The target was DnaJ homolog subfamily C member 21 from Rhabditida, possibly a single domain of it.

Target sequence: MLLTFICSPNTFFLFEKYHRGGFEPKMTRREAAMILGLPATAKPNRIKEAHKRIMIANHPDRGGSPYLAAKINEAKDLLESSKS

Starting nanobody, numbered sequentially rather than by an antibody scheme: QVQLVETGGGLVQAGGSLRLSCVASGGTFSRIIMGWFRQAPGKERDFVAGIFVNVGRTYYQDSVKGRFTISRDNAKNTVYLQMNSLKPEDTAVYYCKAIVIDGDDEDSIYDVWGRGTLVTVSS

Predicted starting complex, target first:
Amino acid sequence: MLLTFICSPNTFFLFEKYHRGGFEPKMTRREAAMILGLPATAKPNRIKEAHKRIMIANHPDRGGSPYLAAKINEAKDLLESSKS
Amino acid sequence: QVQLVETGGGLVQAGGSLRLSCVASGGTFSRIIMGWFRQAPGKERDFVAGIFVNVGRTYYQDSVKGRFTISRDNAKNTVYLQMNSLKPEDTAVYYCKAIVIDGDDEDSIYDVWGRGTLVTVSS
Repeated sequence: MLLTFICSPNTFFLFEKYHRGGFEPKMTRREAAMILGLPATAKPNRIKEAHKRIMIANHPDRGGSPYLAAKINEAKDLLESSKS
Repeated sequence: QVQLVETGGGLVQAGGSLRLSCVASGGTFSRIIMGWFRQAPGKERDFVAGIFVNVGRTYYQDSVKGRFTISRDNAKNTVYLQMNSLKPEDTAVYYCKAIVIDGDDEDSIYDVWGRGTLVTVSS
């Protein structure tokens, strides 16, 4: 119940600040691939499938963490951007 | 299938320390995320700490930040939770959870829970 509420878009900003303590390094593309359990050369289809499966495994109904969900999404977004 | 076994729970006085261990085993697999959750009697299970095991990034519930440290030993498929400055409020069954790739295929990504280990902190 509480974790489901925390996953709403309106509370992500506060949740991230609360759990992270404010300051940490920016995620790199190499790090993003490792977070999704992928090689750095993973193709877009593999990125989407890994992200989907990890999000299911980290779903609040399965005891997942909204903070971890935010990081998993950040990793996917970074890998899907055109930048290296 | 991957299995998790927690150890290290017990009775400790307030202000004391315990180290929990969670060993993952089962065939060929990779760990993506491991974490610790806890459930006090009559309460919902609550996130404590997590680690992205390949990169080593760690994350903590605010109430344990500065007192608990999650760490890894990837050669042993193990994560640890070092719990210092324990308070009676930390009394709970502590569960390990992992998100793993079982084999080589993204379709074999799933979560698994350990059986839990009881931590009792007396005042």

All structures and outcomes described here were computed, and none was confirmed by experiment.

The first variant, F52->A/R57->L in CDR2, gave a predicted loss against the starting design, which remained the baseline. F52 had rested against the target's I35, L68, K71 and I72, while R57 had formed salt bridges with the target's E24 and E31. The variant could not be placed reliably on the target. Losing either the aromatic ring or the charge could have been responsible.

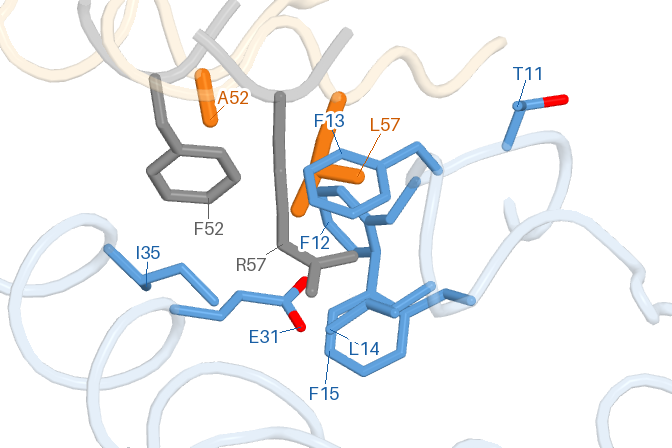
Binder substitutions F52->A/R57->L near target residues T11 to F15, E31 and I35, with old side chains gray, new ones orange and the target's residues blue. In every panel, a dashed line is a polar contact in that particular model; the text follows the consensus of the predictions, so the two can differ.

S30->R/D107->N produced a predicted gain and became the baseline. In CDR1, S30 had lacked a lasting partner, whereas R30 hydrogen-bonded to the backbone of the target's G37. In CDR3, D107 had paired with the target's R53 but lay close to its acidic E49. The neutral N107 hydrogen-bonded to R53 without that repulsion. Either change might have helped.

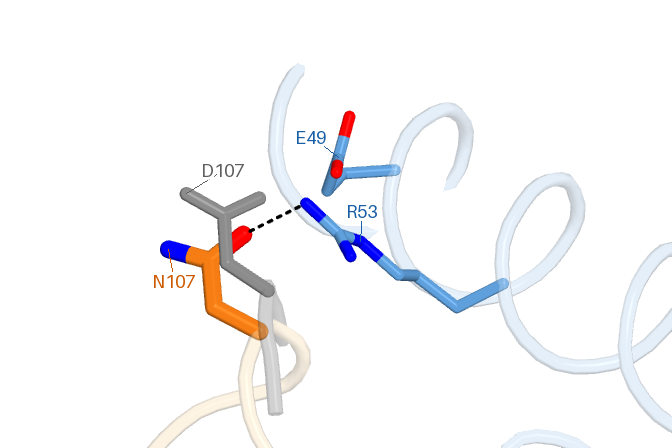
D107->N beside the target's E49 and R53.

With I32->L in CDR1 came a large predicted gain, and the substitution was carried forward. Both isomers touched the target's G37 and I54, so the contacts did not explain the improvement. Leucine branches farther from the backbone and may have fitted that surface more comfortably.

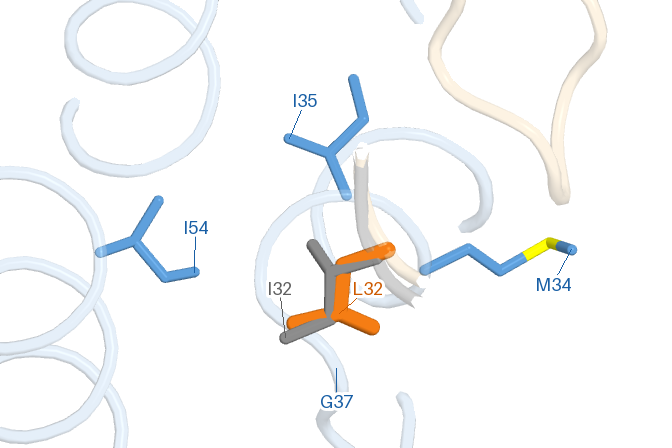
I32->L with the target's M34, I35, G37 and I54.

The reversion N107->D brought a predicted loss, so asparagine stayed. The CDR3 residue gave up a backbone hydrogen bond with the target's R53 and again put a negative charge near the target's E49. Since the two side chains are almost the same size, charge was the likely cause.

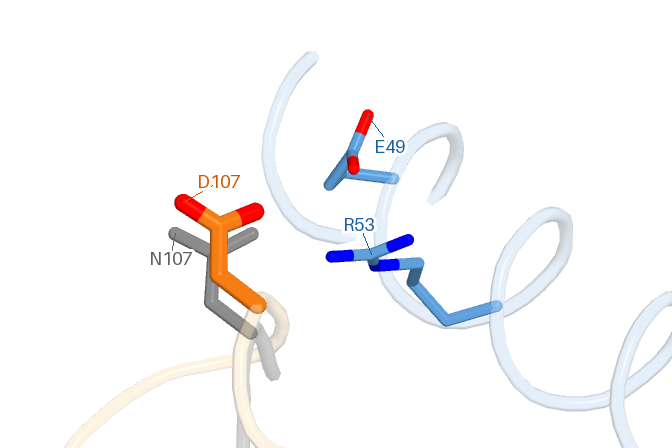
N107->D near the target's E49 and R53.

N107->R/D111->E, both in CDR3, also registered a predicted loss and was set aside. R107 kept the backbone hydrogen bond with the target's R53 and reached its E49, though without a salt bridge. E111 preserved the salt bridge to the target's R62 but lost the contact D111 had made with the target's A57. This variant alone could not apportion the cost.

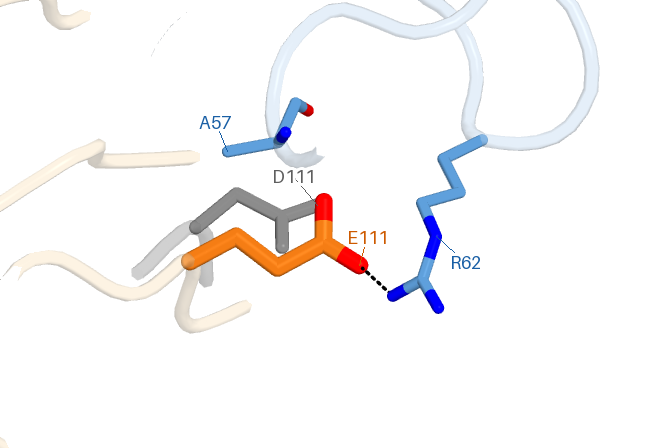
D111->E alongside the target's A57 and R62.

Y59->E in CDR2 yielded a predicted gain and became the new baseline. Tyrosine had hydrogen-bonded to the target's E24 and touched its L68 and K71. Glutamate lay against the target's Y67 and L68, at the price of a like charge near E24. Elsewhere, the binder's I33 reached L68, its F37 reached the target's G64, and its D62 gained a backbone hydrogen bond with Y67. Removing the ring may have let this face of the nanobody settle closer, outweighing the repulsion.

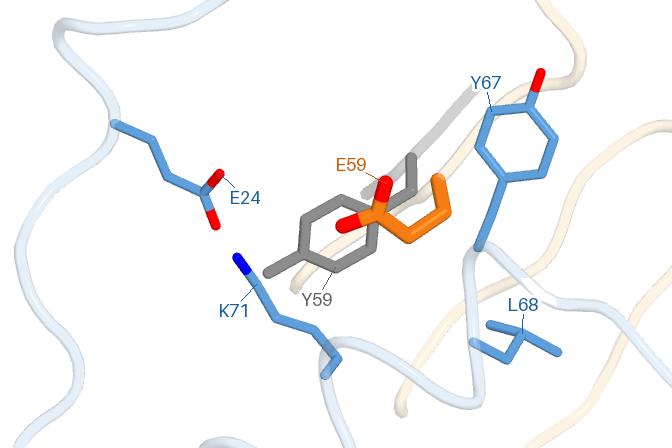
Y59->E among the target's E24, Y67, L68 and K71.

A large predicted loss followed L32->P/E106->Y, and neither substitution was kept. In CDR1, proline only grazed the target's M34, I35 and G37, and no longer met its I54. In CDR3, E106 had lain along the target's R46, E49 and A50, forming a salt bridge with R46. Tyrosine touched the target's L38 and R46 but could not supply the charge. A nonpolar contact and an ion pair thus disappeared together, and either could have mattered.

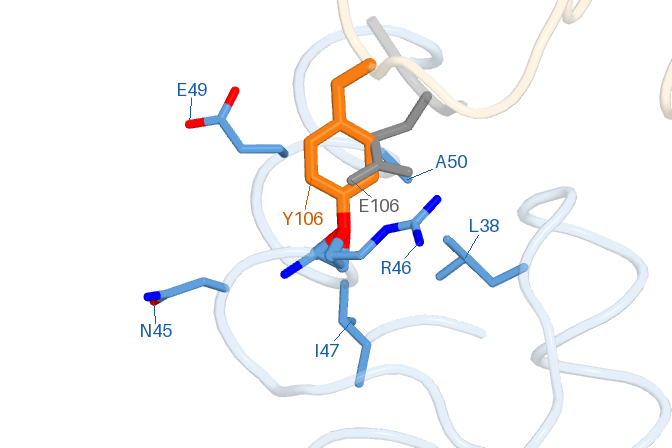
E106->Y with the target's L38, N45, R46, I47, E49 and A50.

D111->Y in CDR3 was rejected after a large predicted loss. Aspartate had touched the target's A57 and paired with its R62, whereas tyrosine lay against the target's N73 and hydrogen-bonded to its D77. The binder's K97 also lost its hydrogen bond to the backbone of the target's G63. A bulky, neutral ring apparently could not replace a small acid beside this loop.

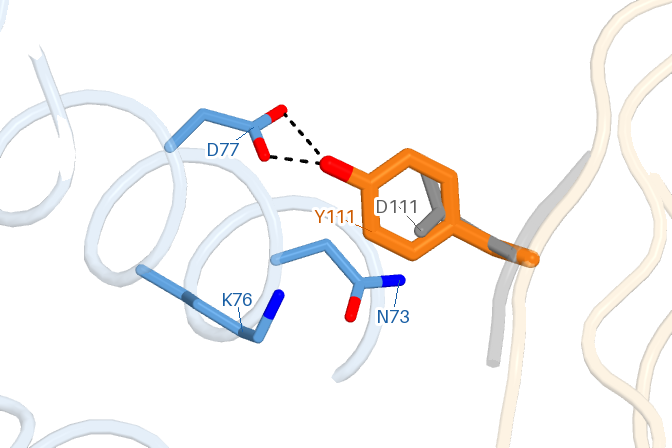
D111->Y with the target's N73, K76 and D77, the old binder laid onto the new pose.

For N54->R/D105->T the result was a large predicted loss, leaving the baseline in place. N54 in CDR2 had rested on the target's M34, but the nanobody now docked differently, with R54 paired to the target's D61. In CDR3, D105 had only brushed the target's R46, and threonine found no regular partner. The new salt bridge belonged to another pose and did not make up for the original interface.

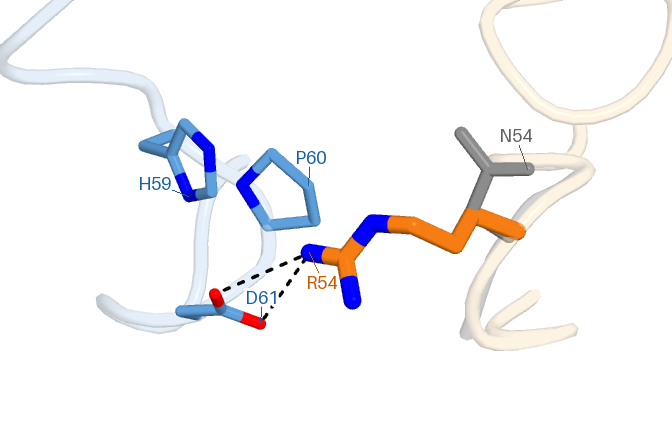
N54->R with the target's H59, P60 and D61, the old binder laid onto the new pose.

On its own, D111->E gave a predicted loss and was dropped. The salt bridge to the target's R62 survived, but the contact with its A57 did not, and the binder's K97 and W113 lost hydrogen bonds to the backbone of the target's G63 and R62, respectively. The extra methylene probably held CDR3 slightly away from that loop. This substitution could also have accounted for the earlier loss alongside N107->R.

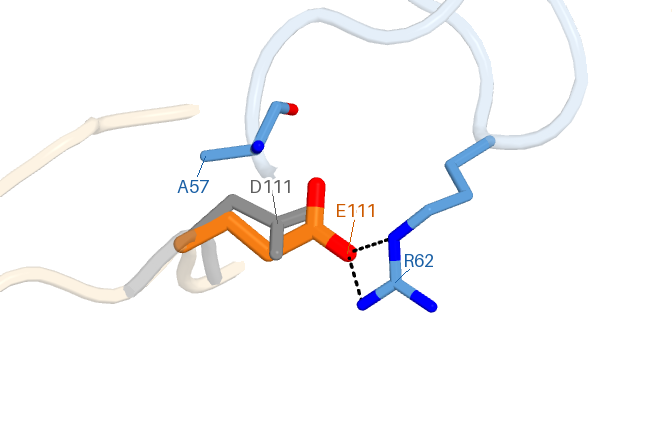
D111->E next to the target's A57 and R62.

N54->S in CDR2 left the prediction essentially unchanged, and the baseline kept asparagine. Serine touched the target's M34 just as asparagine had. The hydrogen bond to the backbone of the target's G37 passed from the binder's R30 to its R31, while the binder's L32 lost its contacts and its I101 reached the target's I54. Either small polar residue seemed adequate here.

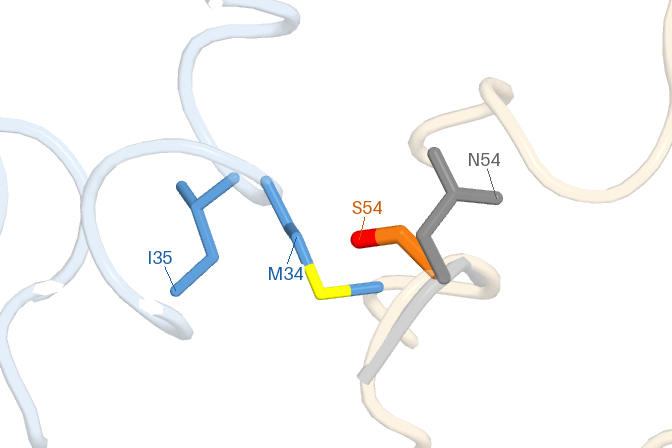
N54->S beside the target's M34 and I35.

Shortening a CDR3 side chain with I99->V led to a predicted loss, and isoleucine was retained. It had spanned the target's A57 and N58, whereas valine reached only A57. Hydrogen bonds from the binder's D62 to the target's Y67 and from its K97 to the target's G63 also disappeared, suggesting that one methyl group helped seat the wider interface.

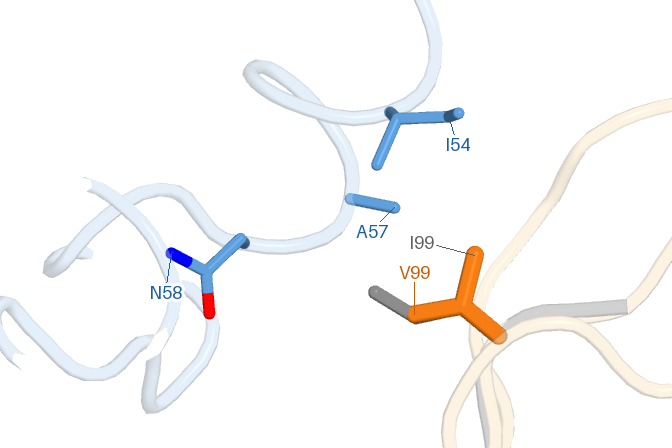
I99->V with the target's I54, A57 and N58.

L32->V/I99->M incurred a large predicted loss and went no further. In CDR1, valine made only glancing contact with the target's I35, G37 and I54. In CDR3, methionine still covered the target's A57 and N58, although the binder's E106 no longer nestled against the target's R46 and E49. Too short a side chain at position 32 was a plausible cause, but methionine could not be excluded.

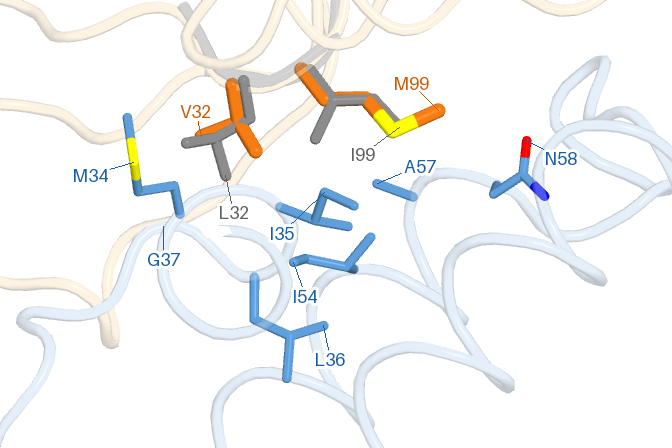
L32->V/I99->M with the target's M34 to G37, I54, A57 and N58.

The CDR2 pair F52->W/R57->K resulted in a large predicted loss and was discarded. Although both substitutions preserved chemical class, the nanobody adopted another pose. W52 left the target's helical patch around I35 and L68 for the stretch between N58 and P66. K57 merely skimmed the target's G63 and G64, with none of arginine's bonds to E24, P25, K26 and E31. The indole may have been too large, or lysine unable to reproduce the guanidinium's hydrogen bonds.

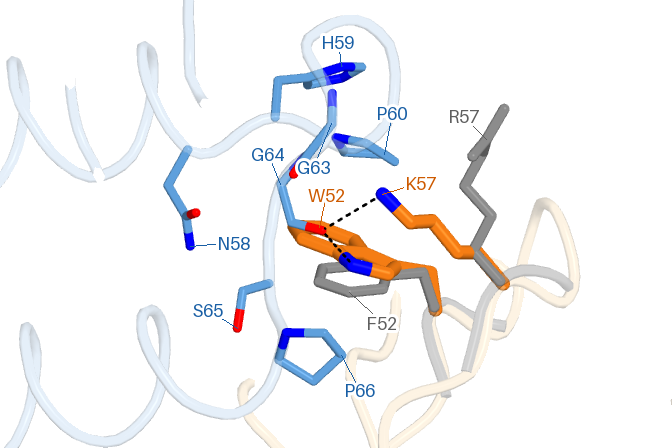
F52->W/R57->K with the target's N58 to P60 and G63 to P66, the old binder laid onto the new pose.

I33->K in CDR1 caused a large predicted loss and was not adopted. Isoleucine had sat against the target's L68 and I72, and with lysine no dependable binding arrangement emerged. Burying a charge against these nonpolar side chains was probably too costly.

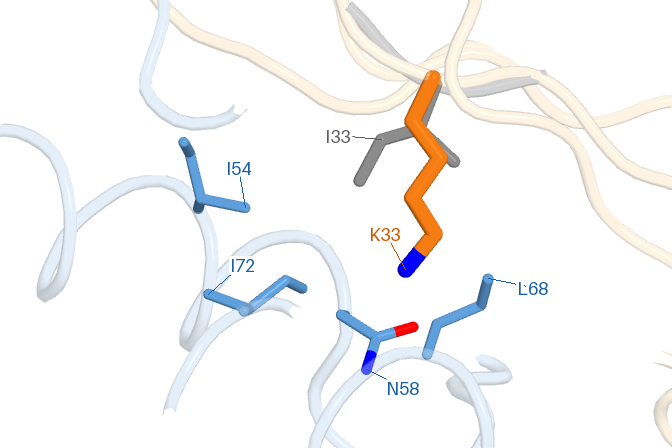
I33->K with the target's I54, N58, L68 and I72, the variant laid onto the earlier design's pose.

R57->G in CDR2 showed a predicted loss, and the baseline stood. Glycine made no sustained contact, forfeiting the salt bridges to the target's E24 and E31 and the hydrogen bonds to the backbone of its P25 and K26. Those bonds appeared to be worth more than relief from arginine's like-charge approach to the target's K71.

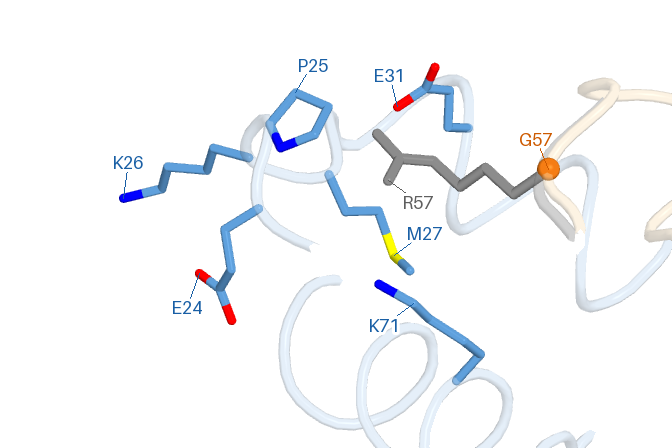
R57->G with the target's E24 to M27, E31 and K71.

The best design carried S30->R/I32->L/Y59->E/D107->N. It showed a large predicted gain over the start, and its interface was modelled with confidence.

Final sequence: QVQLVETGGGLVQAGGSLRLSCVASGGTFRRLIMGWFRQAPGKERDFVAGIFVNVGRTEYQDSVKGRFTISRDNAKNTVYLQMNSLKPEDTAVYYCKAIVIDGDDENSIYDVWGRGTLVTVSS

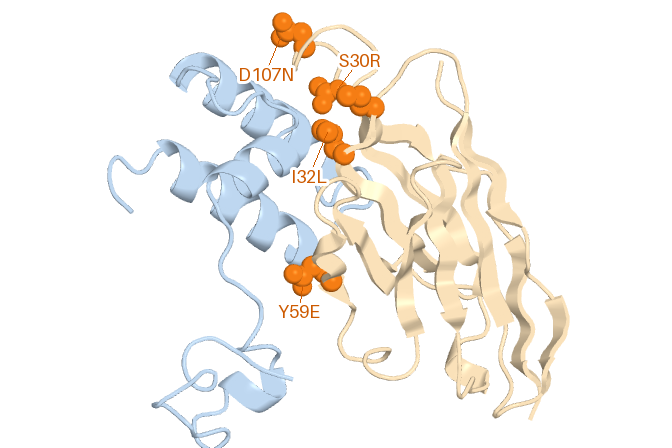
The whole final complex, with the target pale blue, the binder pale orange and side chains that differ from the start as orange spheres.

The predictions favored a closely fitted nonpolar center: binder L32 against the target's G37 and I54, I33 against its L68 and I72, and I99 across its A57 and N58. The binder's F52 covered the target's I35, L68, K71 and I72, although it was never varied alone.

Around that center, they favored binder R57 for the target's E24 and E31, the short acid D111 for its R62, and neutral N107 between its E49 and R53. Glutamate was preferred to tyrosine at binder position 59, and position 54 accepted asparagine or serine. R30 and E106 made plausible bonds to the target's G37 and R46, but their individual contributions were not isolated.

The predictions argued against lysine at binder position 33, a shorter side chain at 99, a longer or bulkier one at 111, aspartate at 107 and the removal of arginine at 57. Side-chain length and shape often mattered even when charge or hydrophobicity was preserved.